# Mutating a nanobody against a YcgL domain protein

An aspartate on a target helix meets the nanobody's CDR2 loop, while CDR1 and CDR3 reach neighbouring helix and loop residues. The target is the YcgL domain-containing protein COC09_02890, from a Gammaproteobacteria bacterium. Every structure and binding outcome here is computed, not measured.

Target: MTTQTERTCEIYRCSYKEGMYLYIDKKDKLDDLPDALKKKIGQPELSMTLTITAETKLANANPKAILAALDTQGFYLQMPINPIDYMQEVNEQNYFLGKESG

Starting nanobody: QVQLVETGGGLVQTGGSLRLSCKASGRTDRINAMGWFRQAPGKERDFVAKITWRFGTTTYADSVKGRFTISRDNASNMVYLLMNNLKPEDTAVYYCAAIPRFILATTDSESYAYWGQGTQVTVSS

Predicted starting complex, target first:
């Protein structure tokens, strides 16, 4: 359903891996996340609060995918760009250009 | 802790309509999605419909598409199932169920942690 026009999200920088970000609805709390997810994200730090629509321009993420994940599971976990995976950069992650191999 | 109570079941003629209601109470801030399942005698519990709590996205089993409508009223913590053009094969105990926050909103009953007591719907010819 594409009728959801916007969601105010807290975006957290995850301490265990550079470039990993967690998006959750502002109404939710980190403490309520499942234990497995908490272990994966470490001790996240709030990076920003952003209102996201299907048209929001984001450097590393598809806003429609974020909204779908918020709809179906309540969070979106943005994974870091893998520089070795060059074809992935060309296909969907045009905003990131990995400079390192390996 | 979420408690779910269904109402609105009953006896109805083929072609008729019935509206089921489900009241959620307790930690309703912990709900990701709510749905309806049904179980006929001697059969497995089958998915009927679900609605995501915050976005309101709906999903229906093929057997009920176009006849049943799921809706929600978050202010009252209510979920409804409007059943139109009822058929004898719709006869079953209908259960309201809920998926907790941060659990993927699927059609599989295993994703639903909270269940109501069930309400009987009987469609006569």
């Amino acid at each position: 359903m594409t009728t959801q026009t916007e969601r105010t999200c807290e975006i957290y920088r995850c301490s265990y891996k550079e470039g990993m970000y967690l998006y959750i609805d502002k109404k939710d709390k980190l403490d309520d996340l499942p234990d497995a997810l908490k272990k994966k994200i470490g001790q996240p730090e709030l990076s920003m609060t952003l209102t996201i629509t299907a048209e929001t321009k984001l450097a590393n993420a598809n806003p429609k995918a974020i909204l779908a994940a918020l709809d179906t599971q309540g969070f979106y976990l943005q994974m870091p760009i893998n520089p070795i995976d060059y074809m992935q950069e060309v296909n969907e992650q045009n905003y990131f250009l990995g400079k390192e191999s390996g | 802790q979420v408690q779910l109570v269904e109402t609105g079941g009953g006896l109805v003629q083929t072609g008729g309509s019935l509206r089921l209601s489900c009241k959620a109470s307790g930690r309703t801030d912990r709900i990701n999605a709510m749905g309806w399942f049904r179980q006929a005698p001697g059969k497995e519990r089958d998915f009927v419909a679900k609605i995501t709590w915050r976005f309101g996205t709906t999903t229906y089993a093929d057997s009920v598409k176009g006849r049943f409508t799921i809706s929600r009223d978050n202010a009252s913590n209510m979920v409804y199932l409007l059943m139109n053009n009822l058929k004898p094969e719709d006869t079953a105990v209908y259960y309201c169920a809920a998926i907790p926050r941060f659990i993927l909103a699927t059609t599989d009953s295993e994703s639903y942690a909270y269940w109501g007591q069930g309400t009987q719907v009987t469609v006569s010819s």

Numbering is sequential along each chain, without an antibody scheme. Each candidate is made from the running best and compared with it.

## 1. Position 102

Binder Phe102, in CDR3, nestles among the target's Asp28, Asp32, Leu33, Pro34, Gly74 and Phe75, and its backbone hydrogen-bonds to Gln73. Is phenylalanine 102 to methionine a good or bad idea?

A bad one: predicted binding drops sharply. No reliable pose emerges. A flexible chain probably cannot fill this pocket as a flat ring does.

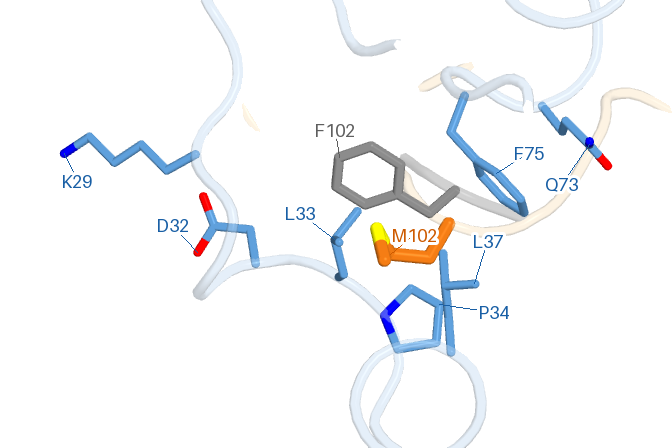
Phenylalanine 102 to methionine, overlaid on the earlier pose near Asp32, Pro34 and Phe75, with the old side chain gray, the new orange and target residues blue. Throughout, dashed lines are the polar contacts of just the one model drawn; the discussion ignores those that don't recur across predictions.

## 2. Position 103

Binder Ile103, in CDR3, only grazes the target's Thr72 and Gln73. How does isoleucine 103 to threonine affect affinity?

There is no discernible predicted effect. Threonine brushes the same residues, suggesting that isoleucine's extra hydrophobicity contributes little.

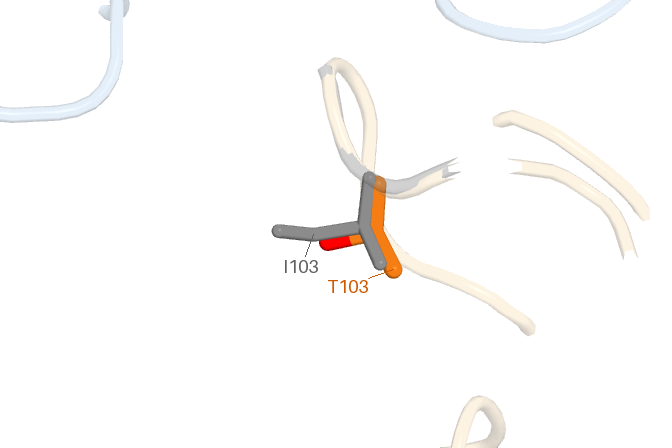
Isoleucine 103 to threonine, with no target residue close enough to draw.

## 3. Position 55

Binder Phe55, in CDR2, rests against the target's Arg7, Leu67, Leu70 and Asp71. Is phenylalanine 55 to isoleucine good or bad news?

Bad news: predicted binding suffers. Isoleucine keeps Arg7 and Asp71 but loses the leucines, and binder Arg54 loses its backbone hydrogen bond to Arg7. The shorter side chain apparently cannot span the hydrophobic patch.

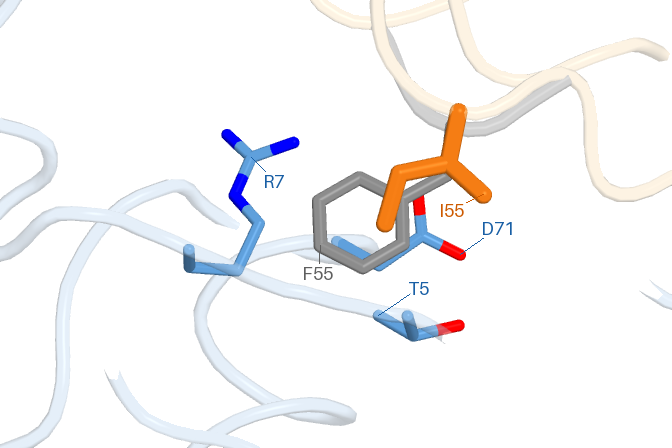
Phenylalanine 55 to isoleucine near Thr5, Arg7 and Asp71, with the old binder overlaid on the new pose.

## 4. Position 104

Binder Leu104, in CDR3, lies against target Thr72. What is the binding consequence of leucine 104 to tyrosine?

Predicted binding is reduced. The complex cannot be modelled with confidence; perhaps the long, rigid ring fits poorly beside the helix.

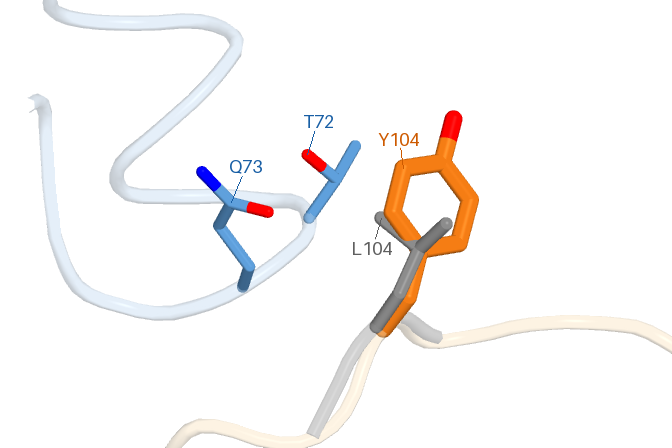
Leucine 104 to tyrosine beside Thr72 and Gln73.

## 5. Position 56

Binder Gly56, in CDR2, has no stable target contact. Is glycine 56 to tryptophan a good or bad idea?

A bad one: expected binding falls steeply. There is no dependable pose to explain why, though such a large ring may disturb the loop carrying Phe55.

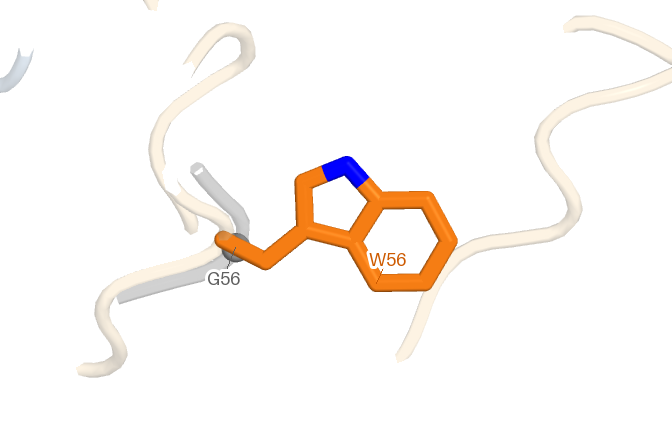
Glycine 56 to tryptophan, overlaid on the earlier pose, with no target residue close enough to draw.

## 6. Position 102

Binder Phe102 fills the pocket around the target's Leu33, Pro34 and Phe75. How does phenylalanine 102 to threonine affect affinity?

Predicted affinity decreases greatly, and the placement becomes uncertain. Small, polar threonine would presumably leave much of the pocket empty.

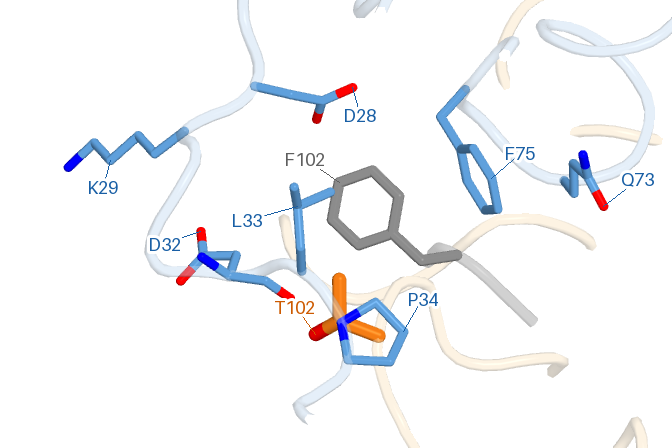
Phenylalanine 102 to threonine, overlaid on the earlier pose near Asp28, Leu33, Pro34 and Phe75.

## 7. Position 103

Binder Ile103 makes only glancing contact with the target's Thr72 and Gln73. Is isoleucine 103 to tyrosine good or bad news?

Good news: predicted binding rises, and this becomes the running best. Tyrosine reaches target Pro34, and binder Asn32 now touches Gln73. Aromatic rings pack well on proline, which plausibly supplies what isoleucine and threonine miss.

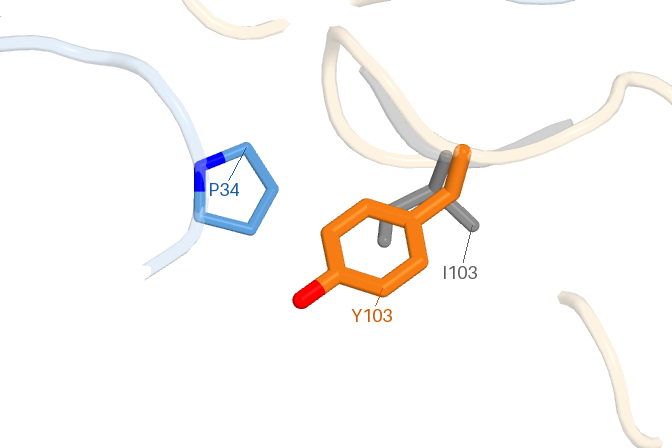
Isoleucine 103 to tyrosine beside Pro34.

## 8. Positions 55 and 105

Binder Phe55 now touches the target's Thr5 as well as Arg7, Leu67, Leu70 and Asp71. Binder Ala105, in CDR3, sits against Thr72, hydrogen-bonded backbone to backbone. What follows from phenylalanine 55 to tryptophan with alanine 105 to isoleucine?

Predicted binding is greatly reduced. Tryptophan hydrogen-bonds to Asp71 but loses Thr5 and the leucines. Binder Thr52 lets go of Asp71, and Asn32 of Gln73. Ile105 keeps alanine's contacts, and binder Leu104 gains target Leu97. The losses suggest crowding in CDR2, but neither mutation is tested alone.

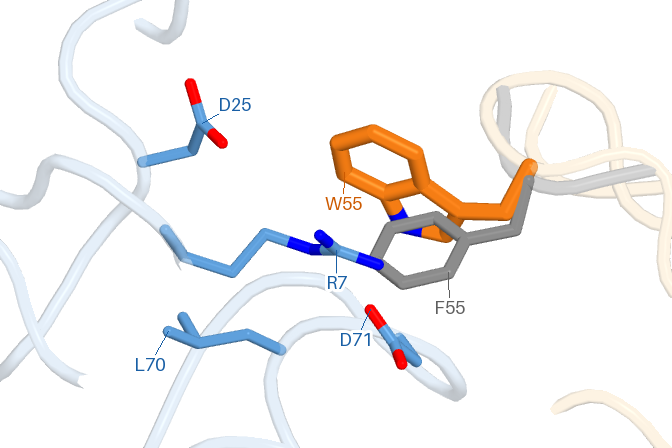
Phenylalanine 55 to tryptophan near Arg7, Leu70 and Asp71, with the old binder overlaid on the new pose.

## 9. Position 101

Binder Arg101, in CDR3, forms a salt bridge with target Asp28. Is arginine 101 to glycine a good or bad idea?

A bad one: predicted binding plunges, with no trustworthy pose. Glycine removes the charge and may also loosen the loop.

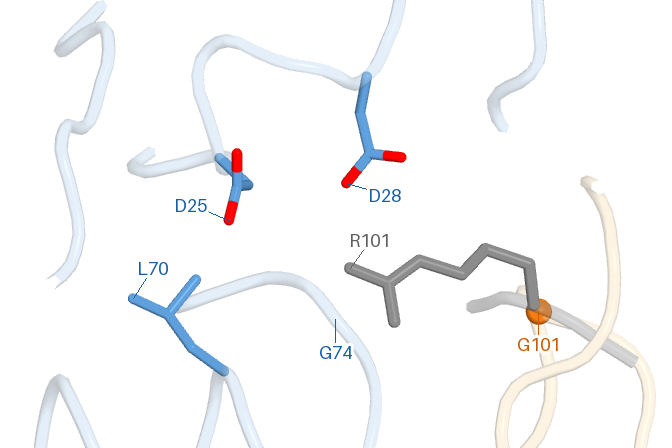
Arginine 101 to glycine, overlaid on the earlier pose near Asp25 and Asp28.

## 10. Position 30

Binder Arg30, in CDR1, leans on target Asp32 and forms a salt bridge with it. How does arginine 30 to leucine affect affinity?

Predicted affinity increases, giving a new running best. Leucine keeps the packing, while binder Arg27 takes over the salt bridge. Dividing these jobs between residues may suit the site better.

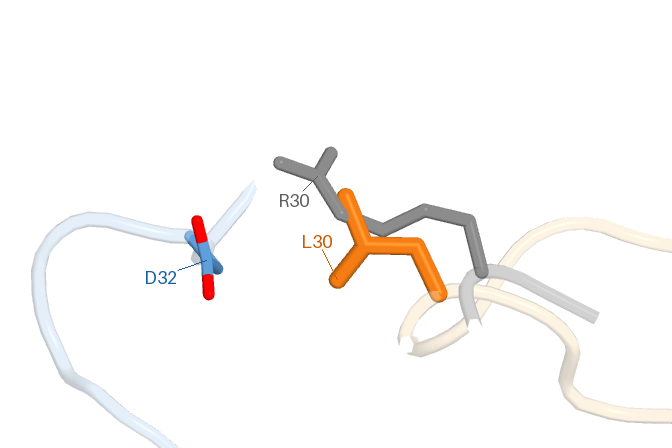
Arginine 30 to leucine beside Asp32.

## 11. Position 111

Binder Ser111, in CDR3, has no lasting target contact. Is serine 111 to threonine good or bad news?

Neither: predicted binding holds steady. Threonine makes no lasting contact either, and the running best keeps serine.

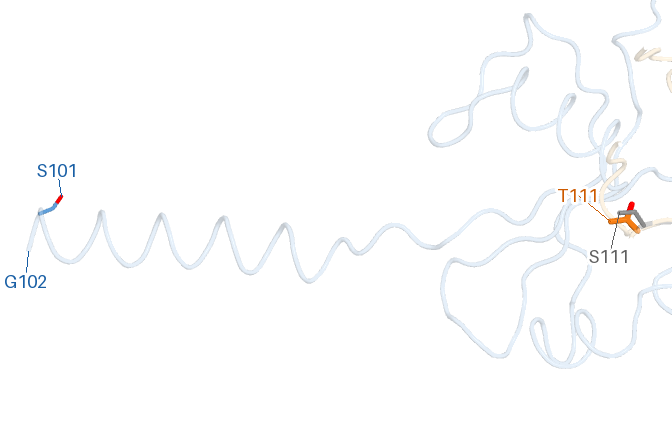
Serine 111 to threonine near the target's Ser101 and Gly102.

## 12. Position 104

Binder Leu104 still rests on target Thr72. With Tyr103 and Leu30 present, what is the consequence of leucine 104 to tyrosine?

Predicted binding is much reduced, again without a credible pose. The recurrence suggests that tyrosine fits this position poorly in either background.

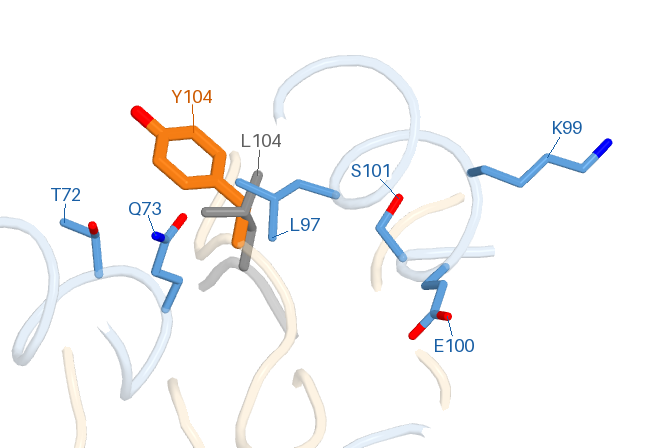
Leucine 104 to tyrosine near Thr72, Gln73 and Leu97.

## 13. Positions 30 and 111

Binder Leu30 presses against target Asp32, while Ser111 has no steady partner. Is leucine 30 to isoleucine with serine 111 to threonine a good or bad idea?

A bad one: predicted binding drops. Ile30 only skims Asp32, and Thr111 gains no contact. Since Thr111 alone is neutral, isoleucine is the likely cause, perhaps because it branches closer to the backbone.

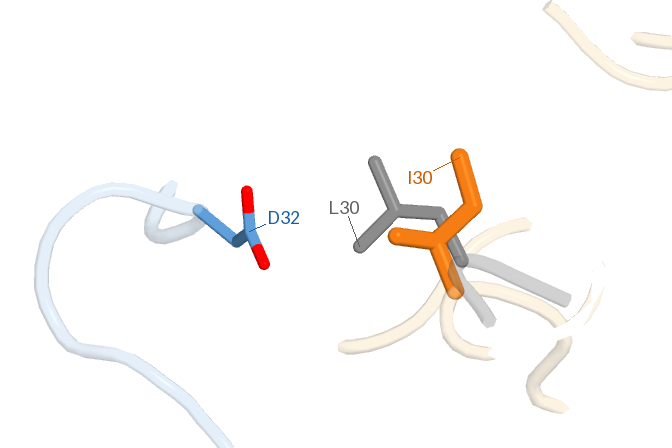
Leucine 30 to isoleucine beside Asp32.

## 14. Position 101

Binder Arg101 pairs with target Asp28. How does arginine 101 to serine affect affinity?

Predicted affinity decreases sharply, and no convincing pose remains. Serine is less flexible than glycine yet also fares badly, pointing to the loss of arginine's charge and reach.

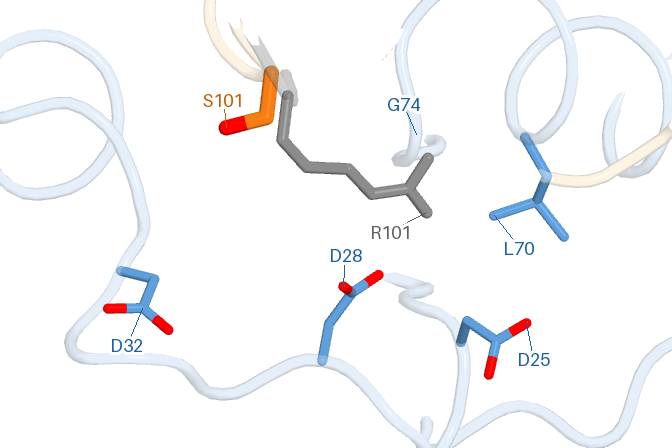
Arginine 101 to serine, overlaid on the earlier pose near Asp25, Asp28 and Asp32.

## 15. Positions 56 and 111

Neither Gly56 nor Ser111 of the binder touches the target consistently. Is glycine 56 to leucine with serine 111 to threonine good or bad news?

Good news: predicted binding rises, and both mutations enter the running best. Neither gains a steady contact, so contacts do not explain this. With Thr111 neutral alone, Leu56 is the likelier contributor; it might steady CDR2 without tryptophan's bulk.

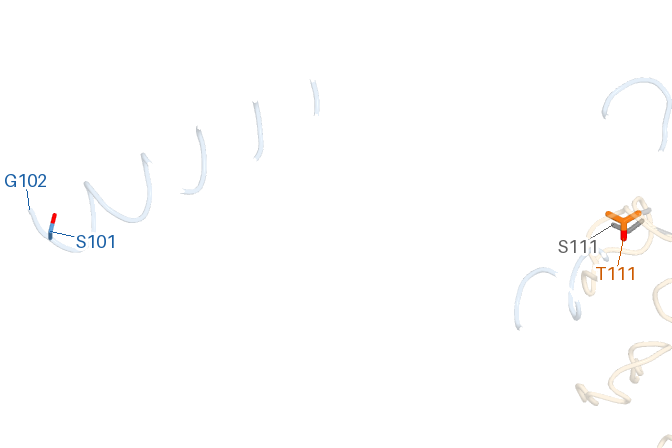
Serine 111 to threonine near the target's Ser101 and Gly102.

## 16. Position 30

Binder Leu30 lies against target Asp32. What is the binding consequence of leucine 30 to glutamate?

Predicted binding is severely reduced, and the pose is unresolved. Glutamate probably repels Asp32, especially with binder Asp29 nearby.

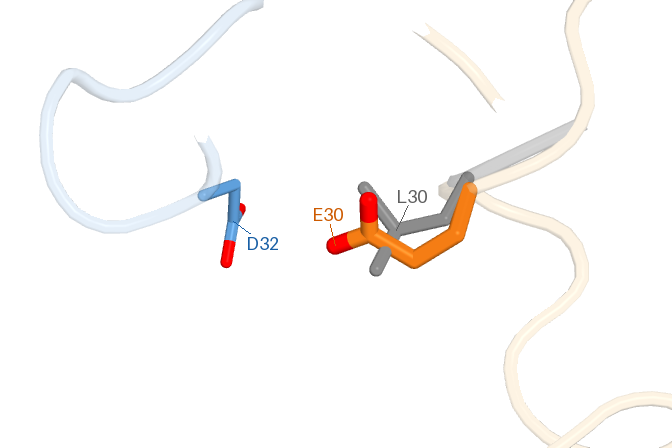
Leucine 30 to glutamate, overlaid on the earlier pose beside Asp32.

## 17. Positions 52 and 102

Binder Thr52, in CDR2, touches and hydrogen-bonds to target Asp71, while Phe102 occupies its pocket. Is threonine 52 to isoleucine with phenylalanine 102 to arginine a good or bad idea?

A bad one: predicted binding falls heavily, leaving no reliable pose. Isoleucine lacks the bonding hydroxyl, and arginine brings charge into a partly hydrophobic pocket. Either could be responsible.

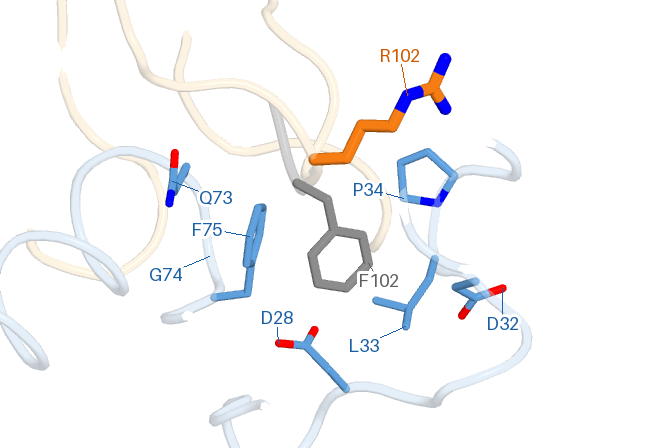
Phenylalanine 102 to arginine, overlaid on the earlier pose near Asp28, Asp32, Pro34 and Phe75.

## What the target wants

The best design is candidate 15, carrying Leu30, Leu56, Tyr103 and Thr111. Its interface is confidently modelled, and its predicted binding is far better than at the start.

Final nanobody: QVQLVETGGGLVQTGGSLRLSCKASGRTDLINAMGWFRQAPGKERDFVAKITWRFLTTTYADSVKGRFTISRDNASNMVYLLMNNLKPEDTAVYYCAAIPRFYLATTDSETYAYWGQGTQVTVSS

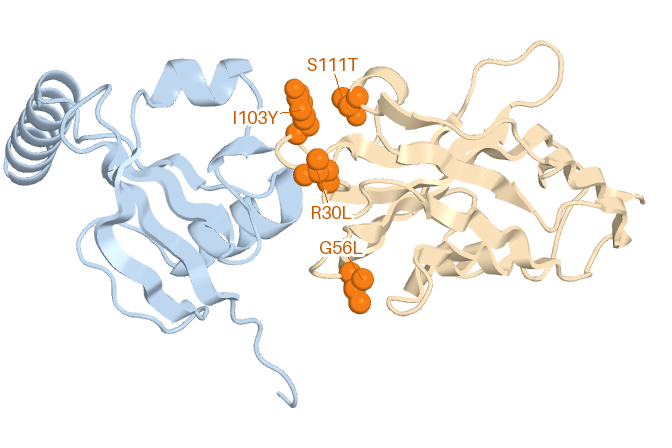
The final complex, with the target pale blue, the binder pale orange and the mutated side chains as orange spheres.

The predictions favor phenylalanine at binder position 102, in the pocket by target Leu33, Pro34 and Phe75, and at 55, between Arg7 and Leu70. They also favor tyrosine at 103 against Pro34, leucine at 30 against Asp32, and leucine at 104 against Thr72. Leucine at 56 appears to help indirectly.

The target's aspartates take complementary partners: binder Arg101 for Asp28, Arg27 for Asp32, Arg54 for Asp25 and Asp28, and the hydroxyls of Thr52 and Thr57 for Asp71. Binder Asn32 and Ala105 hydrogen-bond to the backbone of Thr72. Of these binder residues, only Arg101 is tested alone.

The predictions disfavor replacing either phenylalanine, trading Arg101 for a small neutral residue, putting glutamate or probably isoleucine at 30, and adding a bulky aromatic at 56 or 104.